Single substitutions in an antibody Fv designed against a DUF952 protein

The target is a DUF952 domain-containing protein from Halomonadaceae. The site addressed by the antibody spans helical and strand surfaces and mixes charged and polar side chains with hydrophobic ones.

Target sequence: MPLFRVVSRTTWDQTQQQGFVPRCGNDHKNDCVHLNLEEAVLYTANKYFSHEEAPLVLEIDEPAVSHRLEWLPPNEEQPWQRPRAHIDNLPQSAILSARPLAYQAGSWHWPS

Starting Fv: VH: QITLKESGPTLVKPTQTLTLTCTVSGFSLSSSVVHWIRQPPGKALEWLGVIFYGDNKLYNAAFMSRLTITKDNSKNQVVLTMNNMDPVDTATYYCARFDINHYALDYWGQGTLVTVSS VL: DIQMTQSPSSLSASVGDRVTITCKASQDIYGYAAWYQQKPGKAPKLLIYDNSKRYTGVPDRFSGSGYGTDFTFTISSLQPEDIATYFCQQSLFIPLTFGQGTKLEIK

Co-folded model of the target and the binder:
Amino acid sequence: MPLFRVVSRTTWDQTQQQGFVPRCGNDHKNDCVHLNLEEAVLYTANKYFSHEEAPLVLEIDEPAVSHRLEWLPPNEEQPWQRPRAHIDNLPQSAILSARPLAYQAGSWHWPS
Amino acid sequence: QITLKESGPTLVKPTQTLTLTCTVSGFSLSSSVVHWIRQPPGKALEWLGVIFYGDNKLYNAAFMSRLTITKDNSKNQVVLTMNNMDPVDTATYYCARFDINHYALDYWGQGTLVTVSS
Amino acid sequence: DIQMTQSPSSLSASVGDRVTITCKASQDIYGYAAWYQQKPGKAPKLLIYDNSKRYTGVPDRFSGSGYGTDFTFTISSLQPEDIATYFCQQSLFIPLTFGQGTKLEIK
Repeated sequence: MPLFRVVSRTTWDQTQQQGFVPRCGNDHKNDCVHLNLEEAVLYTANKYFSHEEAPLVLEIDEPAVSHRLEWLPPNEEQPWQRPRAHIDNLPQSAILSARPLAYQAGSWHWPS
Repeated sequence: QITLKESGPTLVKPTQTLTLTCTVSGFSLSSSVVHWIRQPPGKALEWLGVIFYGDNKLYNAAFMSRLTITKDNSKNQVVLTMNNMDPVDTATYYCARFDINHYALDYWGQGTLVTVSS
Repeated sequence: DIQMTQSPSSLSASVGDRVTITCKASQDIYGYAAWYQQKPGKAPKLLIYDNSKRYTGVPDRFSGSGYGTDFTFTISSLQPEDIATYFCQQSLFIPLTFGQGTKLEIK
């Protein structure tokens, strides 16, 4: 099952320089690394990322984190499972691809 | 009119510190991303570093021990400081704006040639 | 670092000729290649972004194509004002990296 993480361009560049994805606020609050199913990517991008943040979608190597995954159930706002990994930081080596999201008509979309 | 312009010394002695100022017009630094790039004579462009709209900065690992990039949004200025200059640092230095809609450097300054020699 | 290997390093062509320049990335950059024109003593100008899209005001004779690691820049009918050095660039990974350039001359 494909797993993703949405990050700002700044965070993507920091990841490349330090070798891991820095934790966001929700990661610190819950002491884990939040991930997204494919269907959650645009919801996350549009809810949390401004145009200037230039978010990318990172494809995550599920085997690299699968032994530490917790699957939170869907809720009304997020009608999909919500995976989170009980690891300190998502390593850059777990990233299979990094693709900038497309900005069209005031919202974020998957790249063509 | 969107413009960027580099200014600073054109001749620097080895071991001295270079300070270059990029003055921008026609856009806001508080919502923009600016890069520094250089071009040694007859060679390919080299990326030096970036300063983001939120004042985060990143540097090319090859230069990061001697680079500093700062900005002042109210003065429309981005400042590059490079310590311990060497003759191999002789190049034309550019500042350029990264445009997220084009995912590319859409506006460049005219560049300033900095010569490092005794 | 991602290597951007450009060929040829120089090219001579006549007005009206079709000119093709290639660029190969050392790893997948998807469609995030850009092409620039640089005239002597001047700053680079953006021509092509997202591998194939023309920047504002760029004439129709300039085009780009490619995806992944292999990219092509084409001038469909060379004009006298097209004398310049052309180079590709990737902006997805840091450090940002540029091709070595292709110096284009007119016979």

The structures here are computed, and each outcome reflects a prediction about the interface rather than a measured affinity. Antibody residues are marked heavy or light and numbered sequentially along each chain, and all other residues belong to the target. Each step makes one substitution in the parent sequence, the best design up to that point, and is judged against it.

Step 1. With tryptophan in place of light Ile94, in CDR-L3, predicted affinity falls sharply. The isoleucine rests against target Asp13 and Gln16, and its backbone hydrogen-bonds to Gln16. The variant has no reliable modelled pose. A plausible inference is that this helical surface fits the shape of isoleucine and cannot accommodate a broad indole ring.

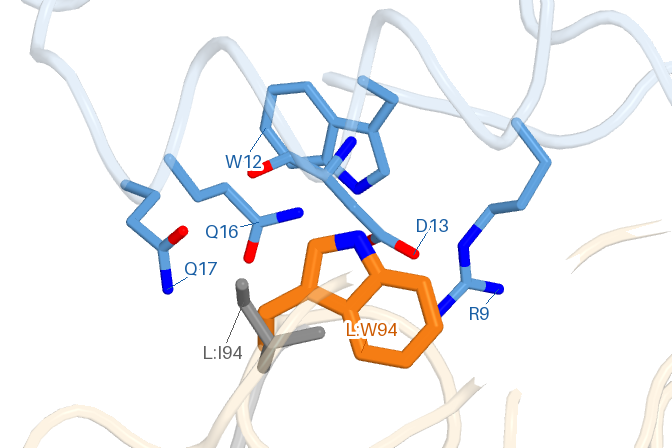
Tryptophan (orange) in place of light Ile94 (gray), overlaid on the parent pose, with target residues including Asp13 and Gln16 in blue. Dashes in these pictures mark polar contacts in a single prediction; only those that persist from model to model count as bonds in the text.

Step 2. Glutamate in place of light Leu92, also in CDR-L3, is predicted to diminish binding greatly. The leucine lies against target Pro100 and makes a backbone hydrogen bond to Trp12, whereas the variant cannot be placed with confidence. Losing a well-fitted nonpolar contact with the proline ring may be responsible, and the new charge could add to the cost.

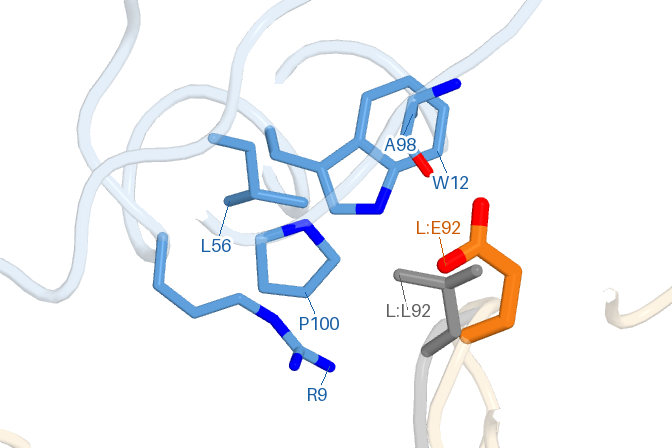
Glutamate in place of light Leu92, overlaid on the parent pose near target Trp12 and Pro100.

Step 3. Leucine in place of light Ile94 brings a large fall in predicted affinity. It keeps the contact with target Asp13 and the backbone hydrogen bond to Gln16, but no longer packs against Gln16. Elsewhere, light Tyr30 loses its contact with Arg99. Because leucine and isoleucine are isomers, the position of the branch seems to matter here beyond size or hydrophobicity.

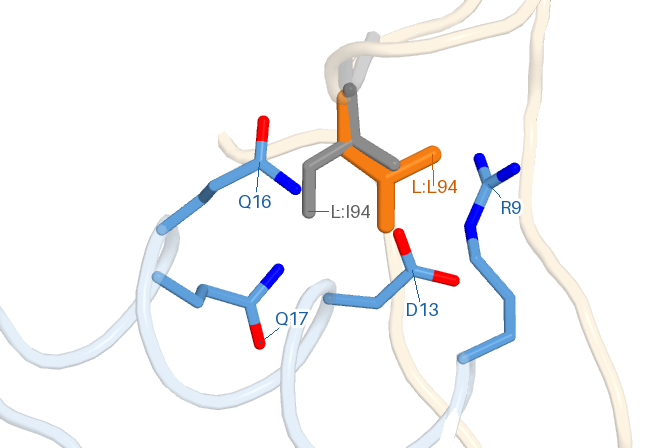
Leucine in place of light Ile94, with target Arg9, Asp13, Gln16 and Gln17.

Step 4. Glycine stands in place of light Tyr32, in CDR-L1, and predicted affinity falls steeply. The tyrosine covers target Pro100 and hydrogen-bonds to its backbone, and no dependable complex emerges without it. Aromatic rings pair well with proline, so glycine probably removes a useful surface and may also loosen the loop.

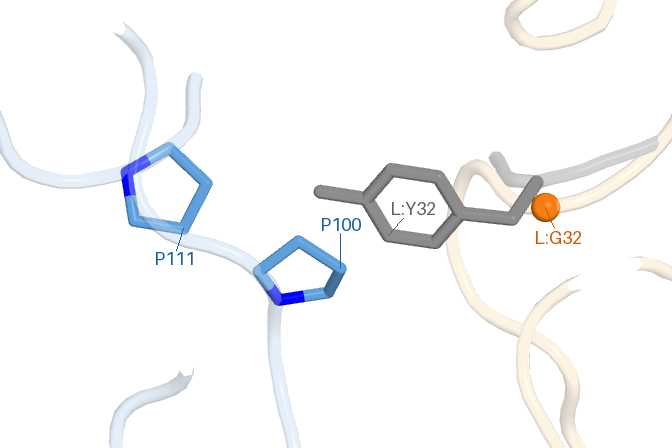
Glycine in place of light Tyr32, overlaid on the parent pose beside target Pro100 and Pro111.

Step 5. With valine in place of heavy Ile100, in CDR-H3, predicted affinity rises. The isoleucine touches target His51, Glu52 and Ala54, while valine, one carbon smaller, retains only His51 and Ala54. The shorter side chain may preserve the useful packing while drawing nonpolar surface away from the charged glutamate. This variant becomes the parent sequence.

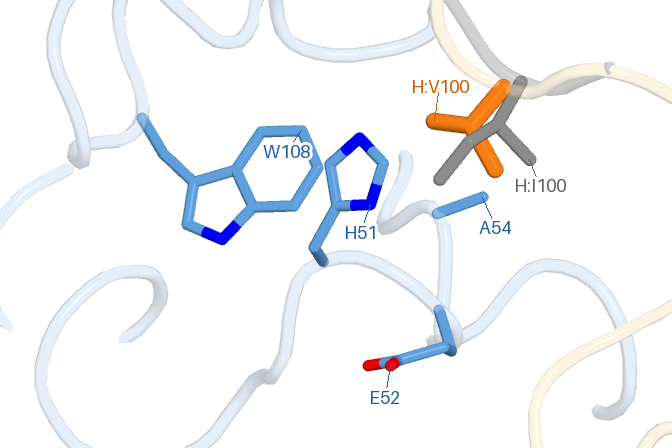
Valine in place of heavy Ile100, with target His51, Glu52, Ala54 and Trp108.

Step 6. Phenylalanine in place of heavy Tyr103, in CDR-H3, is predicted to diminish binding severely. The tyrosine hydrogen-bonds to target Arg9 and leans on Pro100, but the placement of the variant is uncertain. Only the hydroxyl is removed, which suggests that the bond to Arg9 is important and that the ring alone is insufficient.

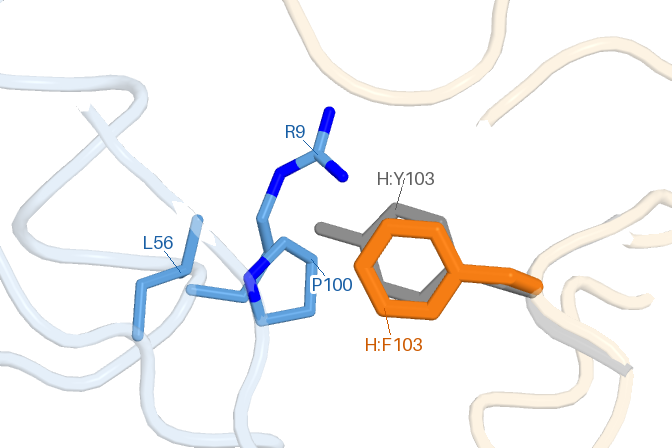
Phenylalanine in place of heavy Tyr103, overlaid on the parent pose with target Arg9, Leu56 and Pro100.

Step 7. Leucine is tried in place of light Ile94, now alongside heavy Val100, and predicted affinity again falls sharply. As in step 3, packing against target Gln16 disappears while the Asp13 contact and the backbone bond survive. This time heavy Tyr53 also parts from Glu53, and heavy Asn56 from Thr10. The loss common to both steps is the Gln16 packing, making it the likelier cause.

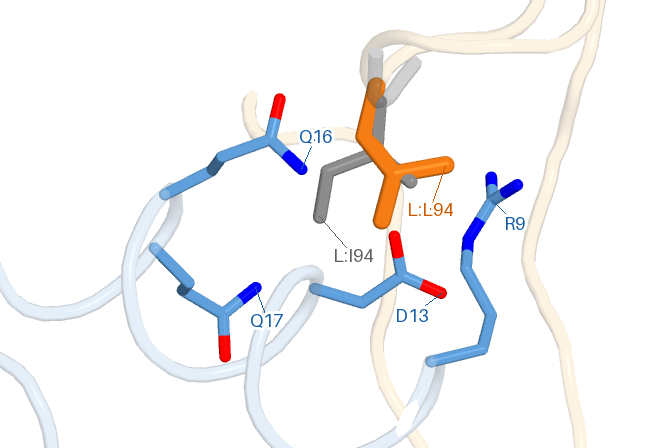
Leucine in place of light Ile94, near target Asp13 and Gln16.

Step 8. Placing leucine at heavy Phe52, in CDR-H2, causes a large fall in predicted affinity. In the parent sequence the ring lies against target Thr10 and Asp13, and the variant yields no trustworthy pose. A smaller, branched side chain presumably cannot cover this stretch of helix as the flat ring does.

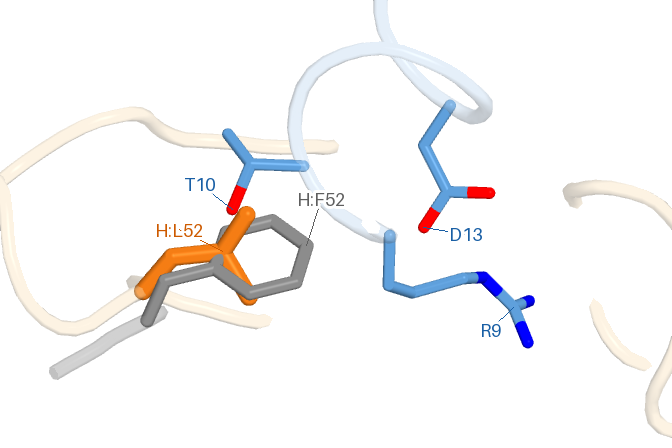
Leucine in place of heavy Phe52, overlaid on the parent pose with target Arg9, Thr10 and Asp13.

Step 9. With phenylalanine in place of light Tyr30, in CDR-L1, predicted affinity falls far below that of the parent sequence. The tyrosine packs against target Arg99, whereas phenylalanine leaves it and only grazes Ser97 and Ala98. The hydroxyl may help hold the ring beside the arginine, although no hydrogen bond is modelled for it.

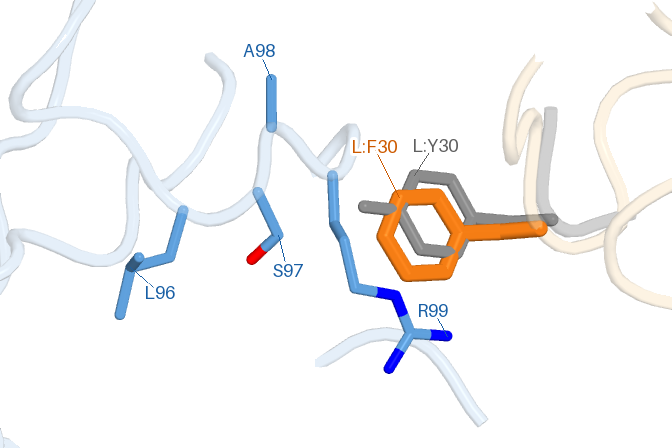
Phenylalanine in place of light Tyr30, with target Ser97, Ala98 and Arg99.

Step 10. Phenylalanine in place of light Leu92 is predicted to diminish binding greatly. The modelled complex is too uncertain to show whether the contacts with target Trp12 and Pro100 persist. Hydrophobic character alone appears insufficient, perhaps because a rigid ring fits poorly in the space that leucine occupies.

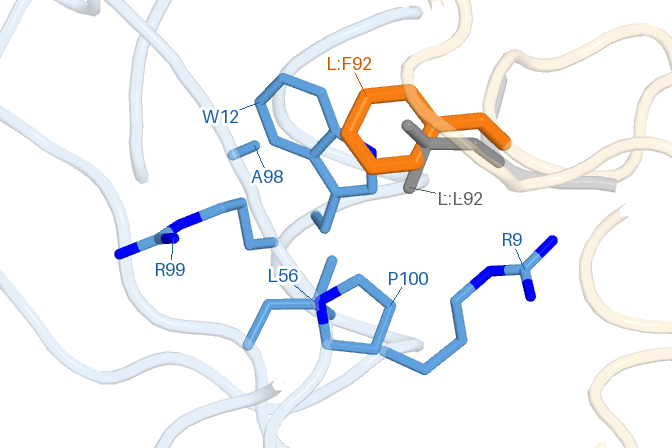
Phenylalanine in place of light Leu92, with target Trp12, Leu56 and Pro100.

Step 11. Histidine takes the place of heavy Leu58, in CDR-H2, and predicted affinity falls steeply. The leucine sits against target Asp13 and Gln14, and no convincing arrangement is found for the variant. Although both target residues are polar, their methylene groups may suit an aliphatic neighbour better than a flat, polar imidazole.

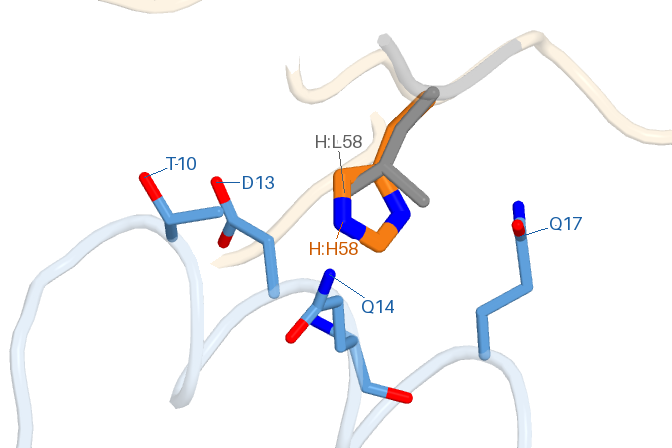
Histidine in place of heavy Leu58, overlaid on the parent pose near target Asp13, Gln14 and Gln17.

Step 12. Tryptophan in place of light Leu92 produces a large fall in predicted affinity. Where leucine meets target Pro100 and bonds through its backbone to Trp12, the variant has no well-defined contacts. Together with step 10, this suggests that there is little room for aromatic bulk.

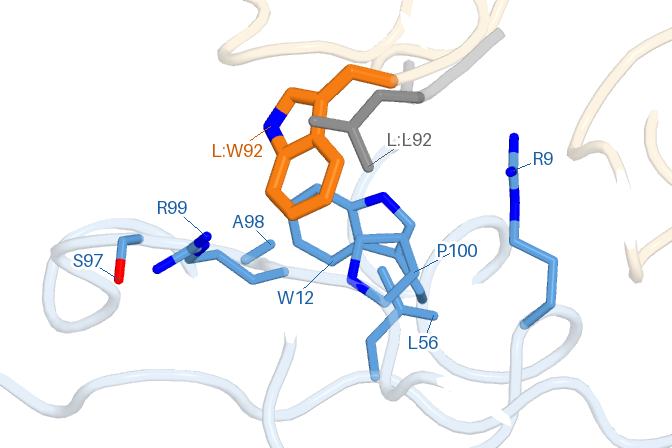
Tryptophan in place of light Leu92, overlaid on the parent pose among target Trp12, Ala98 and Pro100.

Step 13. Arginine in place of heavy Ser31, in CDR-H1, is predicted to diminish binding severely. The serine touches target Glu52, so a salt bridge might seem available, yet the variant cannot be positioned reliably. The long side chain may be too large for this close approach, whatever the attraction between the charges.

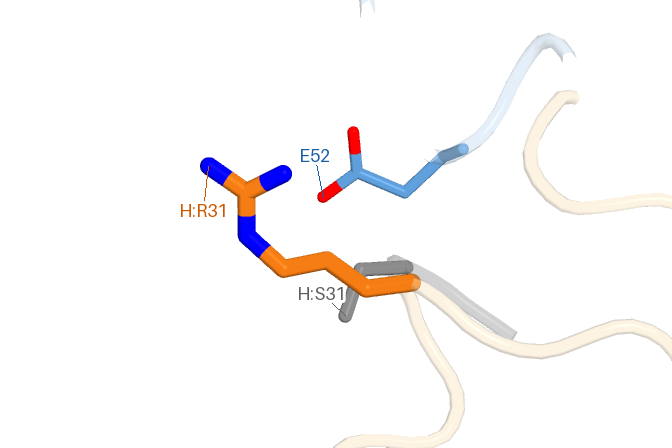
Arginine in place of heavy Ser31, overlaid on the parent pose beside target Glu52.

Step 14. With isoleucine in place of light Leu92, predicted affinity falls sharply. Both the backbone hydrogen bond to target Trp12 and the packing against Pro100 remain, so the contacts do not explain the result. Taken together, the substitutions at this position suggest a need for the particular shape of leucine.

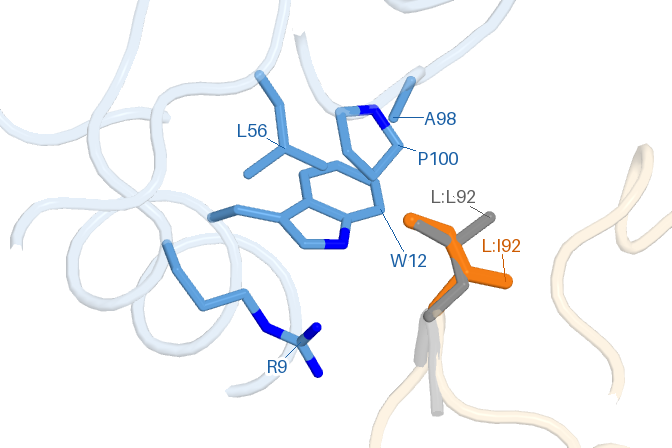
Isoleucine in place of light Leu92, with target Arg9, Trp12 and Pro100.

Step 15. Isoleucine in place of heavy Leu58 is predicted to boost binding. It keeps the contacts with target Asp13 and Gln14 and adds Gln17, a turn further along the helix. Branching nearer the backbone seems to spread the aliphatic surface over more of that helix. The substitution is carried forward.

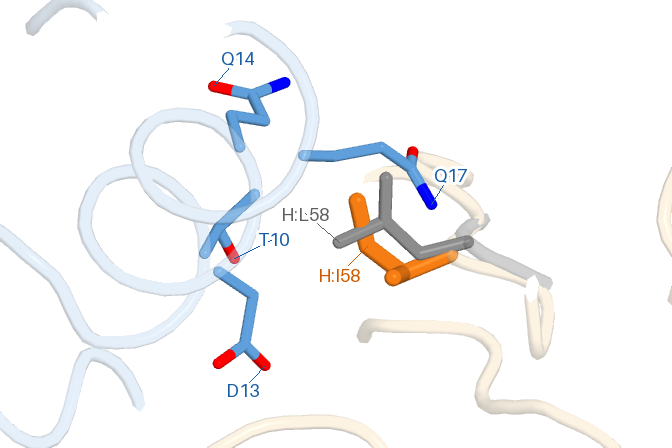
Isoleucine in place of heavy Leu58, with target Thr10, Asp13, Gln14 and Gln17.

The best design overall carries valine in place of heavy Ile100 and isoleucine in place of heavy Leu58, with the light chain unchanged. Its predicted affinity is higher than that of the starting Fv, and its interface is modelled with moderate confidence.

Final Fv: VH: QITLKESGPTLVKPTQTLTLTCTVSGFSLSSSVVHWIRQPPGKALEWLGVIFYGDNKIYNAAFMSRLTITKDNSKNQVVLTMNNMDPVDTATYYCARFDVNHYALDYWGQGTLVTVSS VL: DIQMTQSPSSLSASVGDRVTITCKASQDIYGYAAWYQQKPGKAPKLLIYDNSKRYTGVPDRFSGSGYGTDFTFTISSLQPEDIATYFCQQSLFIPLTFGQGTKLEIK

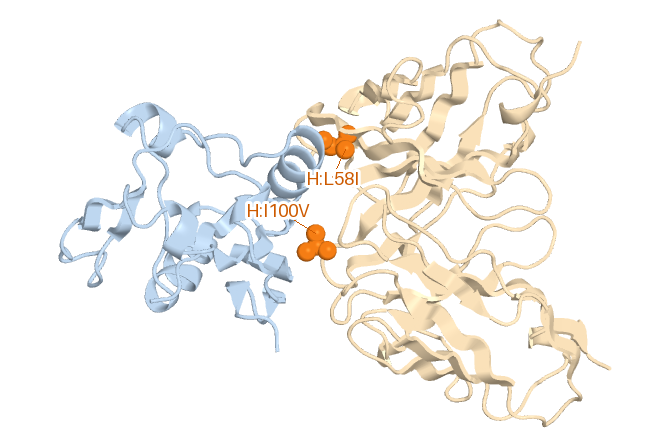
The final complex, with the target in pale blue, the Fv in pale orange and the substituted side chains as orange spheres.

Along the target helix from Arg9 to Gln17, the predictions favor closely fitted nonpolar side chains: phenylalanine at heavy 52 and isoleucine at both heavy 58 and light 94. Backbone hydrogen bonds from heavy Tyr59 and light Ser91, Leu92 and Ile94 accompany this packing. Around target Arg99 and Pro100, the preference is for leucine at light 92 and tyrosine at light 30, light 32 and heavy 103, the last also bonding to Arg9. Near target His51, Glu52 and Ala54, small residues fare best, namely valine at heavy 100 and serine at heavy 31.

The predictions disfavor rings at the aliphatic positions tested with them, charge at light 92, arginine at heavy 31, and the removal of contacting rings or tyrosine hydroxyls. They also favor treating leucine and isoleucine as distinct choices, since the preferred isomer depends on the position.